Q: The target is an ester cyclase from unclassified Haladaptatus, possibly just one domain of it: MAIQSPTTENKQLARRFFEEVLSEKNFDLIDDLFAETYTHHDAESGRELHGRREFRKLLTEFTTAFPDVNMTIHDQLADDDHVVTRLTMTGTQTGPFGDMDATGKSVSIDGIVEHRVKNGKIVEGFPQWDMLGMMRQVGVVPDELAD

The starting minibinder is: MSLKEKLIKGKKQAVKNRKKLGDQGFFLSVSNFGTLVLGPDGIFLPKELKDKDKLKLAKKIYKKARAAYKEKDEKKKEKMAEETLKLIDELIKS

Computed backbone of the complex, before any changes:
Amino acid sequence: MAIQSPTTENKQLARRFFEEVLSEKNFDLIDDLFAETYTHHDAESGRELHGRREFRKLLTEFTTAFPDVNMTIHDQLADDDHVVTRLTMTGTQTGPFGDMDATGKSVSIDGIVEHRVKNGKIVEGFPQWDMLGMMRQVGVVPDELAD
Amino acid sequence: MSLKEKLIKGKKQAVKNRKKLGDQGFFLSVSNFGTLVLGPDGIFLPKELKDKDKLKLAKKIYKKARAAYKEKDEKKKEKMAEETLKLIDELIKS
Repeated sequence: MAIQSPTTENKQLARRFFEEVLSEKNFDLIDDLFAETYTHHDAESGRELHGRREFRKLLTEFTTAFPDVNMTIHDQLADDDHVVTRLTMTGTQTGPFGDMDATGKSVSIDGIVEHRVKNGKIVEGFPQWDMLGMMRQVGVVPDELAD
Repeated sequence: MSLKEKLIKGKKQAVKNRKKLGDQGFFLSVSNFGTLVLGPDGIFLPKELKDKDKLKLAKKIYKKARAAYKEKDEKKKEKMAEETLKLIDELIKS
């Protein structure tokens, strides 16, 4: 019988989120993977989203904008209560996302996402995405930043 | 938050990610820094970056971070990390 270490469990938890929830669109897993009190930290605005309901709304908006989203994990580092995942998001923006109208453009952006885990569930998330790179790829930056 | 405050926050986060994921974490965090610095309050060009010299330096930092992220030579990446830190400090002082 293999005994799974906390670091292995934390890596798997984050991997299931990116691969099963986001890439495979299995949103029923959100309740299995995330604590009800989940806090999502938006690095862009510095704001927080509290709870699975608000997080599910965000994920629905995101996957509606990028219905073909795919996450490719490159590596992960974890300790007893944190996991950091380095990955690439690909997708085609066929719906609006925030203030951005649909552009029809494909994107490939790199990110680092840190998740804090407690009692086998994700309780905090700290995504960092190359959002300038995304906006340049969909063509919504000022000309001074386009090159 | 002012440009200087955003730069200090972004530098702290990049150093934190360097400890966690090595130079790859540093450079990816610095490239995401462009969003933290260049896109506040719904505008990608804050007033401080209308200064041509500051804008040029901010773009140089972003482009260097993206190039270094793709660099395969670990010794070269380490040198690029130190150069990028100096550029960030230069922009903070400017």

A: All the structures and binding effects discussed here are inferred by computation, not measured.

Q: The first trial is G39->F, at a binder loop glycine with no steady hold on the target. Is this variant predicted to be a stronger binder?

A: Yes, stronger, and it becomes the working design. The pose shifts, and F39 lies against the target's L132, M135, P142 and L145. The ring probably helps by covering a hydrophobic patch that glycine cannot reach.

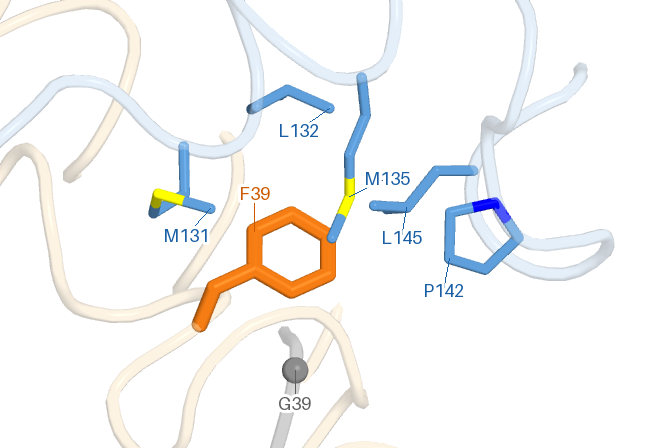
G39->F near target M131, L132, M135, P142 and L145, with the old side chain in gray, the new one in orange and target residues in blue. The close-ups each come from a single predicted structure, whose polar contacts are dashed; the text follows the consensus of the predictions, so the two can differ.

Q: Y62, in the binder's third helix, hydrogen-bonds to target D130 and rests against it and L132. Does Y62->I bring about stronger predicted binding than the working design's?

A: No, predicted binding weakens greatly, and no reliable pose emerges. Isoleucine is shorter and has no hydroxyl, so it likely gives up both the bond to the aspartate and the ring's packing. Y62 stays.

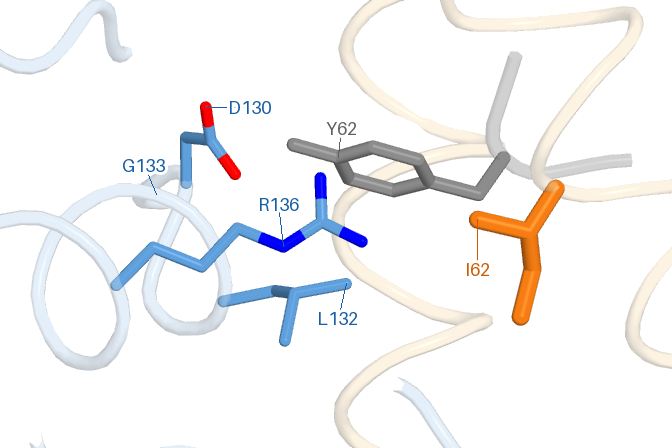
Y62->I beside target D130, L132, G133 and R136.

Q: What is your verdict on L21->W/F27->K: a help, a hindrance or neither? L21, in the first helix, touches target A78, D79 and V84, while F27, in the second, has no regular partner.

A: A predicted hindrance, so the pair is dropped. W21 adds contacts with target L77 and H82 and a hydrogen bond to the backbone of A78, while K27 finds no partner. The pose shifts, and binder F39 loses target P142. The new contacts don't explain the decline, and either mutation could be responsible.

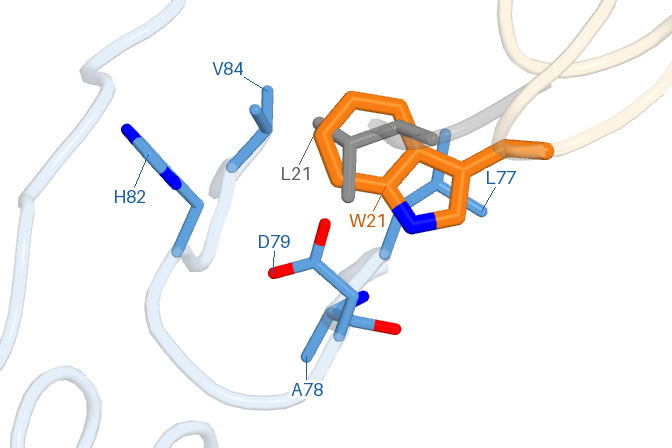
L21->W among target L77, A78, D79, H82 and V84.

Q: The binder's second helix sets L28 against target L77 and I112, and L38 against L145. If we introduced L28->N/L38->Y, should we expect an improvement?

A: No, expect a steep decline, with no dependable pose. Asparagine puts a polar amide against hydrophobic side chains, and tyrosine may be too bulky for its spot, but the two effects can't be separated. Both leucines stay.

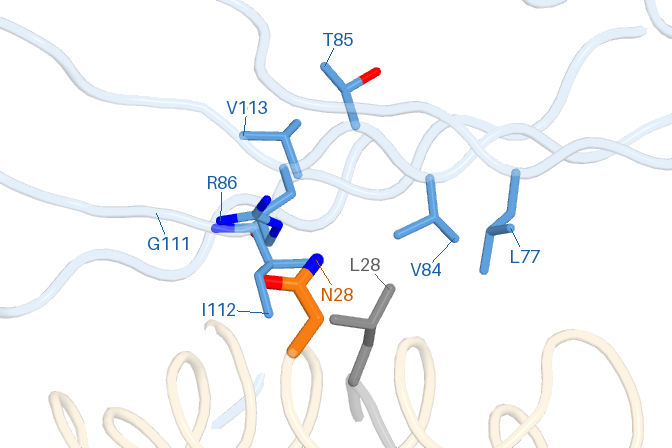
L28->N, overlaid on the earlier pose, near target L77, V84, R86 and I112.

Q: In the first helix, binder N17 hydrogen-bonds to target E114, and L21 touches A78, D79 and V84. Is the N17->D/L21->A variant a stronger binder in the model?

A: No, it is modelled as far weaker, cannot be placed with confidence and is discarded. Aspartate would bring a negative charge up to a glutamate, and alanine would remove most of the leucine's packing. Either could account for the loss.

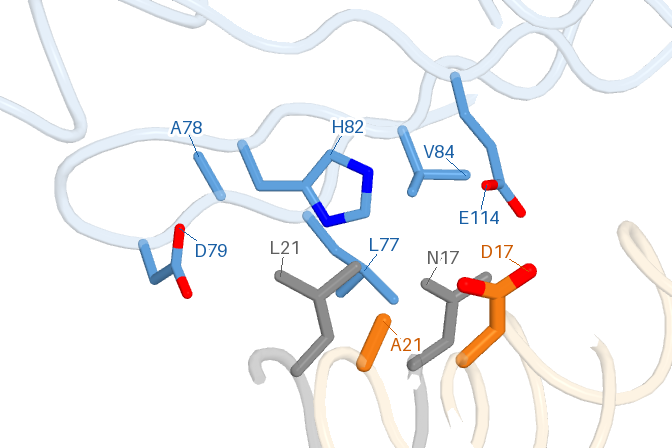
N17->D/L21->A, overlaid on the earlier pose, near target A78, D79, V84 and E114.

Q: Binder G34, in the second helix, has no steady target contact. K59, in the third, touches target L145 and forms a salt bridge with D147. Does G34->V/K59->F strengthen predicted binding?

A: Yes, much stronger binding is predicted, and this is the new working design. F59 lies against target R136, L145 and D147, while V34 has no consistent partner. The pose shifts, and binder K20 trades its salt bridge with target D79 for one with E114. Broader packing at 59 may help, as may a helix made less flexible by losing a glycine, but neither mutation can take sole credit.

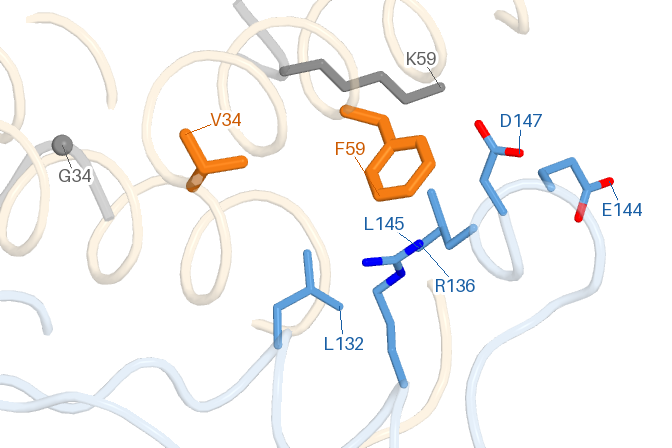
G34->V/K59->F with target L132, R136, L145 and D147.

Q: Neither G10, in the binder's first helix, nor F27 keeps in contact with the target. Would G10->R/F27->K help, hinder or do neither?

A: It is predicted to hinder severely, leaving no trustworthy pose, and is not kept. Lost contacts can't explain that. Two long, charged side chains might disturb the packing of the binder's own helices. F27->K has now appeared in two losing variants, though never alone.

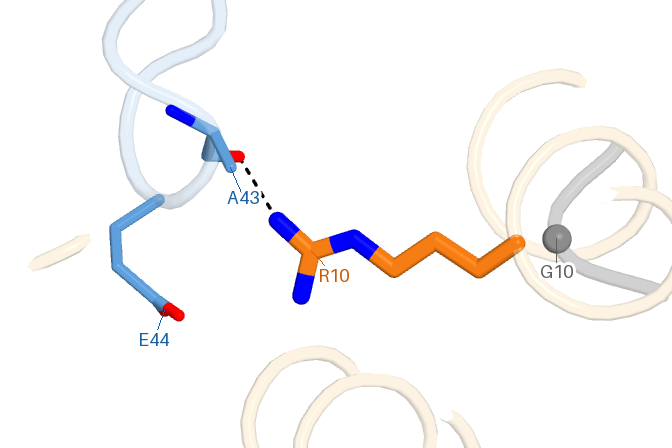
G10->R with target A43 and E44.

Q: Binder L28 now rests on the target strand at D110, G111 and I112, and G10 still has no partner. Should we expect G10->R/L28->N to improve the binder?

A: No, expect a large decline, again without a reliable pose. Losing the leucine's hydrophobic contact is a plausible cause. However, each mutation has already been in a failing pair, so the blame stays uncertain. Neither is kept.

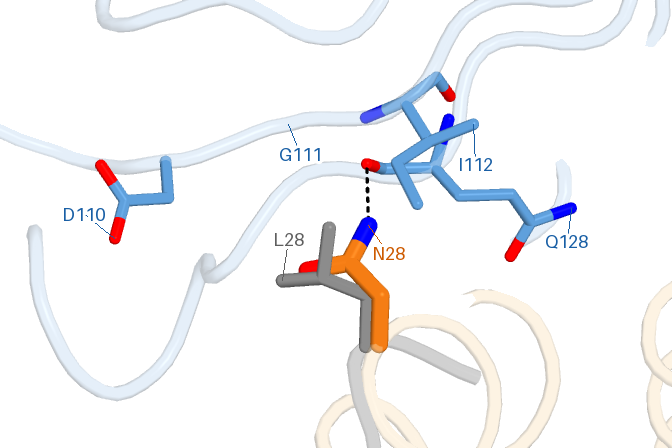
L28->N beside target D110, G111, I112 and Q128.

Q: L28->D/I43->D changes that same leucine and a binder loop residue that touches target M135. Is this variant a stronger binder, as computed?

A: No, it is computed to be far weaker, with no convincing pose, and is set aside. Both mutations put a charge where a hydrophobic side chain met the target, and D28 would also sit near the target's acidic D110. Every polar replacement of L28 so far has fared badly, though always with a second mutation.

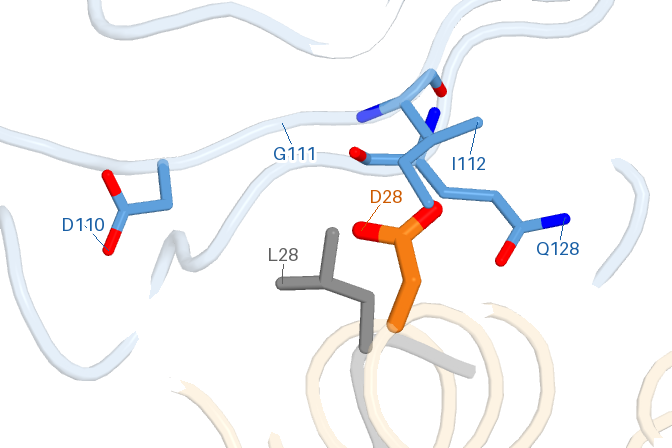
L28->D, overlaid on the earlier pose, beside target D110, G111, I112 and Q128.

Q: In the binder's loop, D41 only grazes target D99, and I43 leans on M135. Does D41->N/I43->D lead to stronger predicted binding?

A: No, predicted binding weakens sharply, so the working design stands. In a shifted pose, N41 has no steady partner and D43 lies close to target D99. Repulsion between those aspartates, together with the lost methionine contact, is a likely reason.

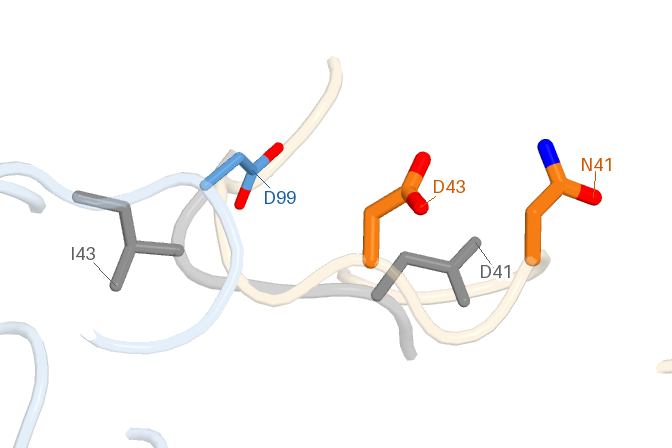
D41->N/I43->D near target D99, with the old binder overlaid on the new pose.

Q: Binder F39 covers target L132, M135, P142 and L145, and I43 touches M135. What is your verdict on F39->S/I43->N?

A: A major hindrance in the prediction, and it is dropped. The pose shifts, S39 merely brushes target E44, and N43 holds on to nothing. Making both positions small and polar probably leaves the loop poorly matched to this hydrophobic surface.

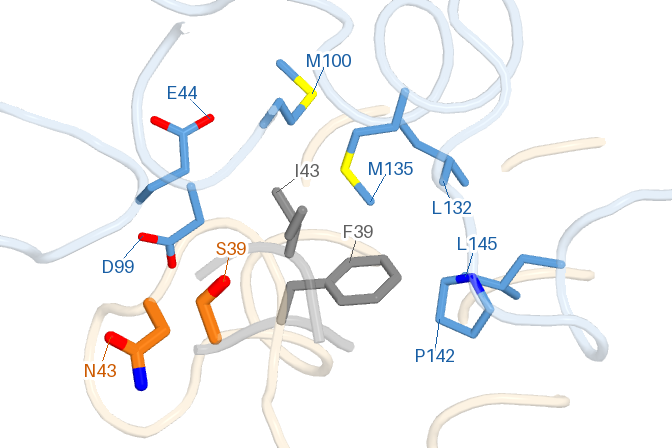
F39->S/I43->N with target E44, L132, M135, P142 and L145.

Q: I43->M/L55->V alters that isoleucine on target M135 and a third-helix leucine that touches E144 and L145. If we introduced it, should we expect an improvement?

A: No, expect no meaningful change, so the working design remains. As the pose shifts, M43 moves onto target F97, and V55 keeps only a light touch on L145. Given the polar variants, this suggests that position 43 tolerates another hydrophobic side chain, although a gain and a loss could be cancelling.

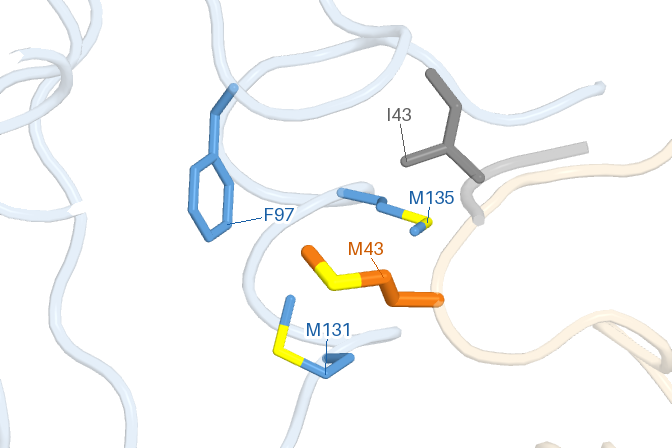
I43->M near target F97, M131 and M135, with the old binder overlaid on the new pose.

Q: P46, in the binder's loop, makes no steady target contact. Is the P46->F variant predicted to bind more strongly?

A: No, it is a weaker binder in the model, and proline stays. F46 does reach target V140 and P142, but the pose shifts and binder S29, N32 and F33 all lose contact with target E44. Proline restricts the backbone, so it may hold the loop in a shape worth more than the added packing.

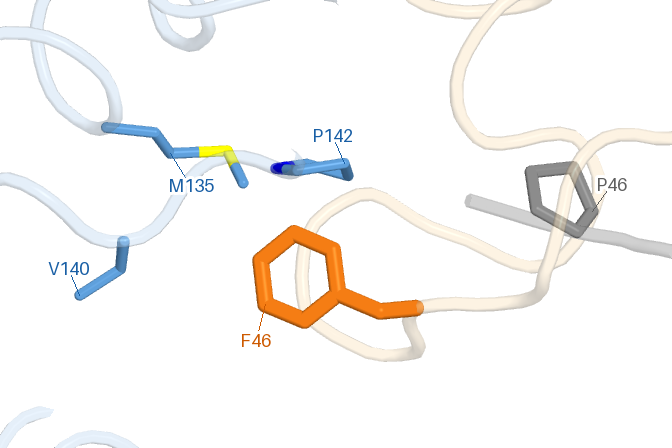
P46->F near target M135, V140 and P142, with the old binder overlaid on the new pose.

Q: Binder F39 sits on target L132, M135, P142 and L145, and F59 on R136, L145 and D147. Does F39->V/F59->Q bring about stronger predicted binding?

A: Yes, stronger binding is predicted, and it becomes the working design. V39 only skims target M135, but Q59 hydrogen-bonds to R136 and the backbone of P142 and touches V141. The pose shifts, bringing binder L21 and Q24 onto target I112, and F27 onto D130. The amide's bonds and this reseating may outweigh the lost aromatic packing. The mutations' shares are unknown, but a ring is evidently not required at either position.

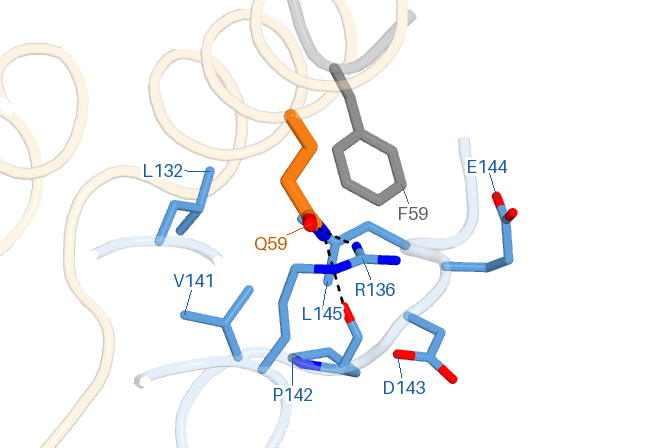
F59->Q among target R136, V141, P142 and L145.

Q: Binder N17 now has only a glancing contact with target Q128, and V34 rests against L132. Is N17->Y/V34->L a help, a hindrance or neither?

A: A predicted hindrance, and it is not carried forward. Y17 lies against target V84, I112 and E114 and hydrogen-bonds to E114, but L34 loses L132 and the binder takes a different pose. The larger side chains may not fit the previous arrangement, though it is unclear which matters more.

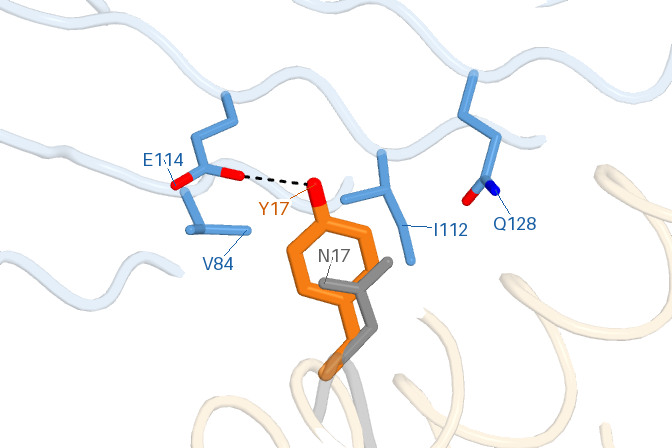
N17->Y near target V84, I112, E114 and Q128, with the old binder overlaid on the new pose.

Q: Q24, in the binder's second helix, lies against target R86 and I112, and loop residue L49 lightly touches V140 and P142. With Q24->N/L49->Y, should we expect the binder to improve?

A: No, expect a large decline, so both are rejected. N24 has no steady contact, and Y49 just brushes target L145. In the shifted pose, binder F27 and L28 lose target D130. Asparagine may be too short to reach the target's strands, though the tyrosine could also contribute.

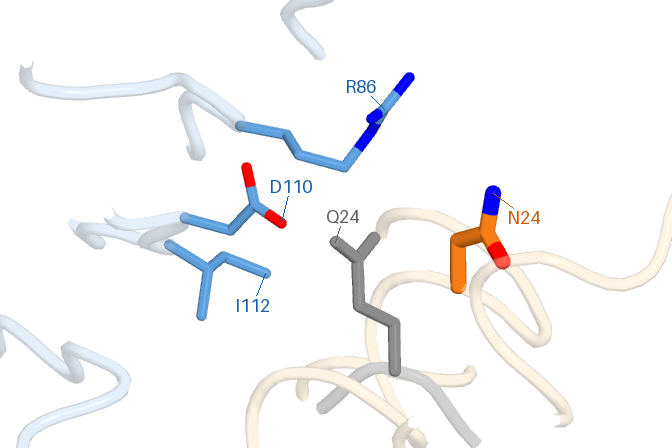
Q24->N beside target R86, D110 and I112.

Q: Which design comes out best overall?

A: The F39->V/F59->Q variant, which differs from the start by G34->V/G39->V/K59->Q. It is predicted to bind far better than the starting design, with a confidently modelled interface.

Its sequence is: MSLKEKLIKGKKQAVKNRKKLGDQGFFLSVSNFVTLVLVPDGIFLPKELKDKDKLKLAQKIYKKARAAYKEKDEKKKEKMAEETLKLIDELIKS

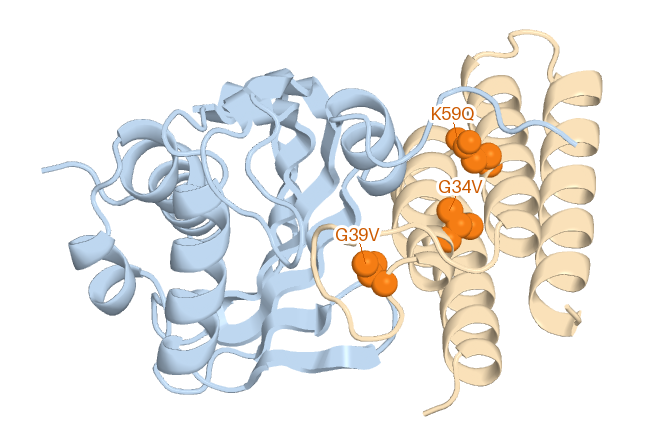
The whole final complex, with the target in pale blue, the binder in pale orange and the side chains that differ from the start as orange spheres.

Q: What does this target want from a binder?

A: The predictions favor hydrophobic side chains at binder 21 and 28, over the target's strands around V84 and I112, with glutamine at 24 reaching R86 and lysine at 20 pairing with E114. Around target D130 to M135, they favor the packing of binder V34 and T35 and hydrogen bonds to D130 from S31 and Y62. That tyrosine has the most direct support, since replacing it alone is so costly. At binder 59, the best design has a glutamine bonding to target R136 and the backbone of P142.

In the binder's loop, the predictions favor hydrophobic residues at 39 and 43, proline at 46, and F44 and L45 against target F97. They disfavor polar replacements at 28 and 43, acidic side chains facing target D99, D110 or E114, and long, positively charged residues at 10 and 27, though that evidence comes from paired mutations. Extra bulk is no guarantee: variants with larger rings at 17, 21 or 46 gain local contacts yet are predicted to bind less well.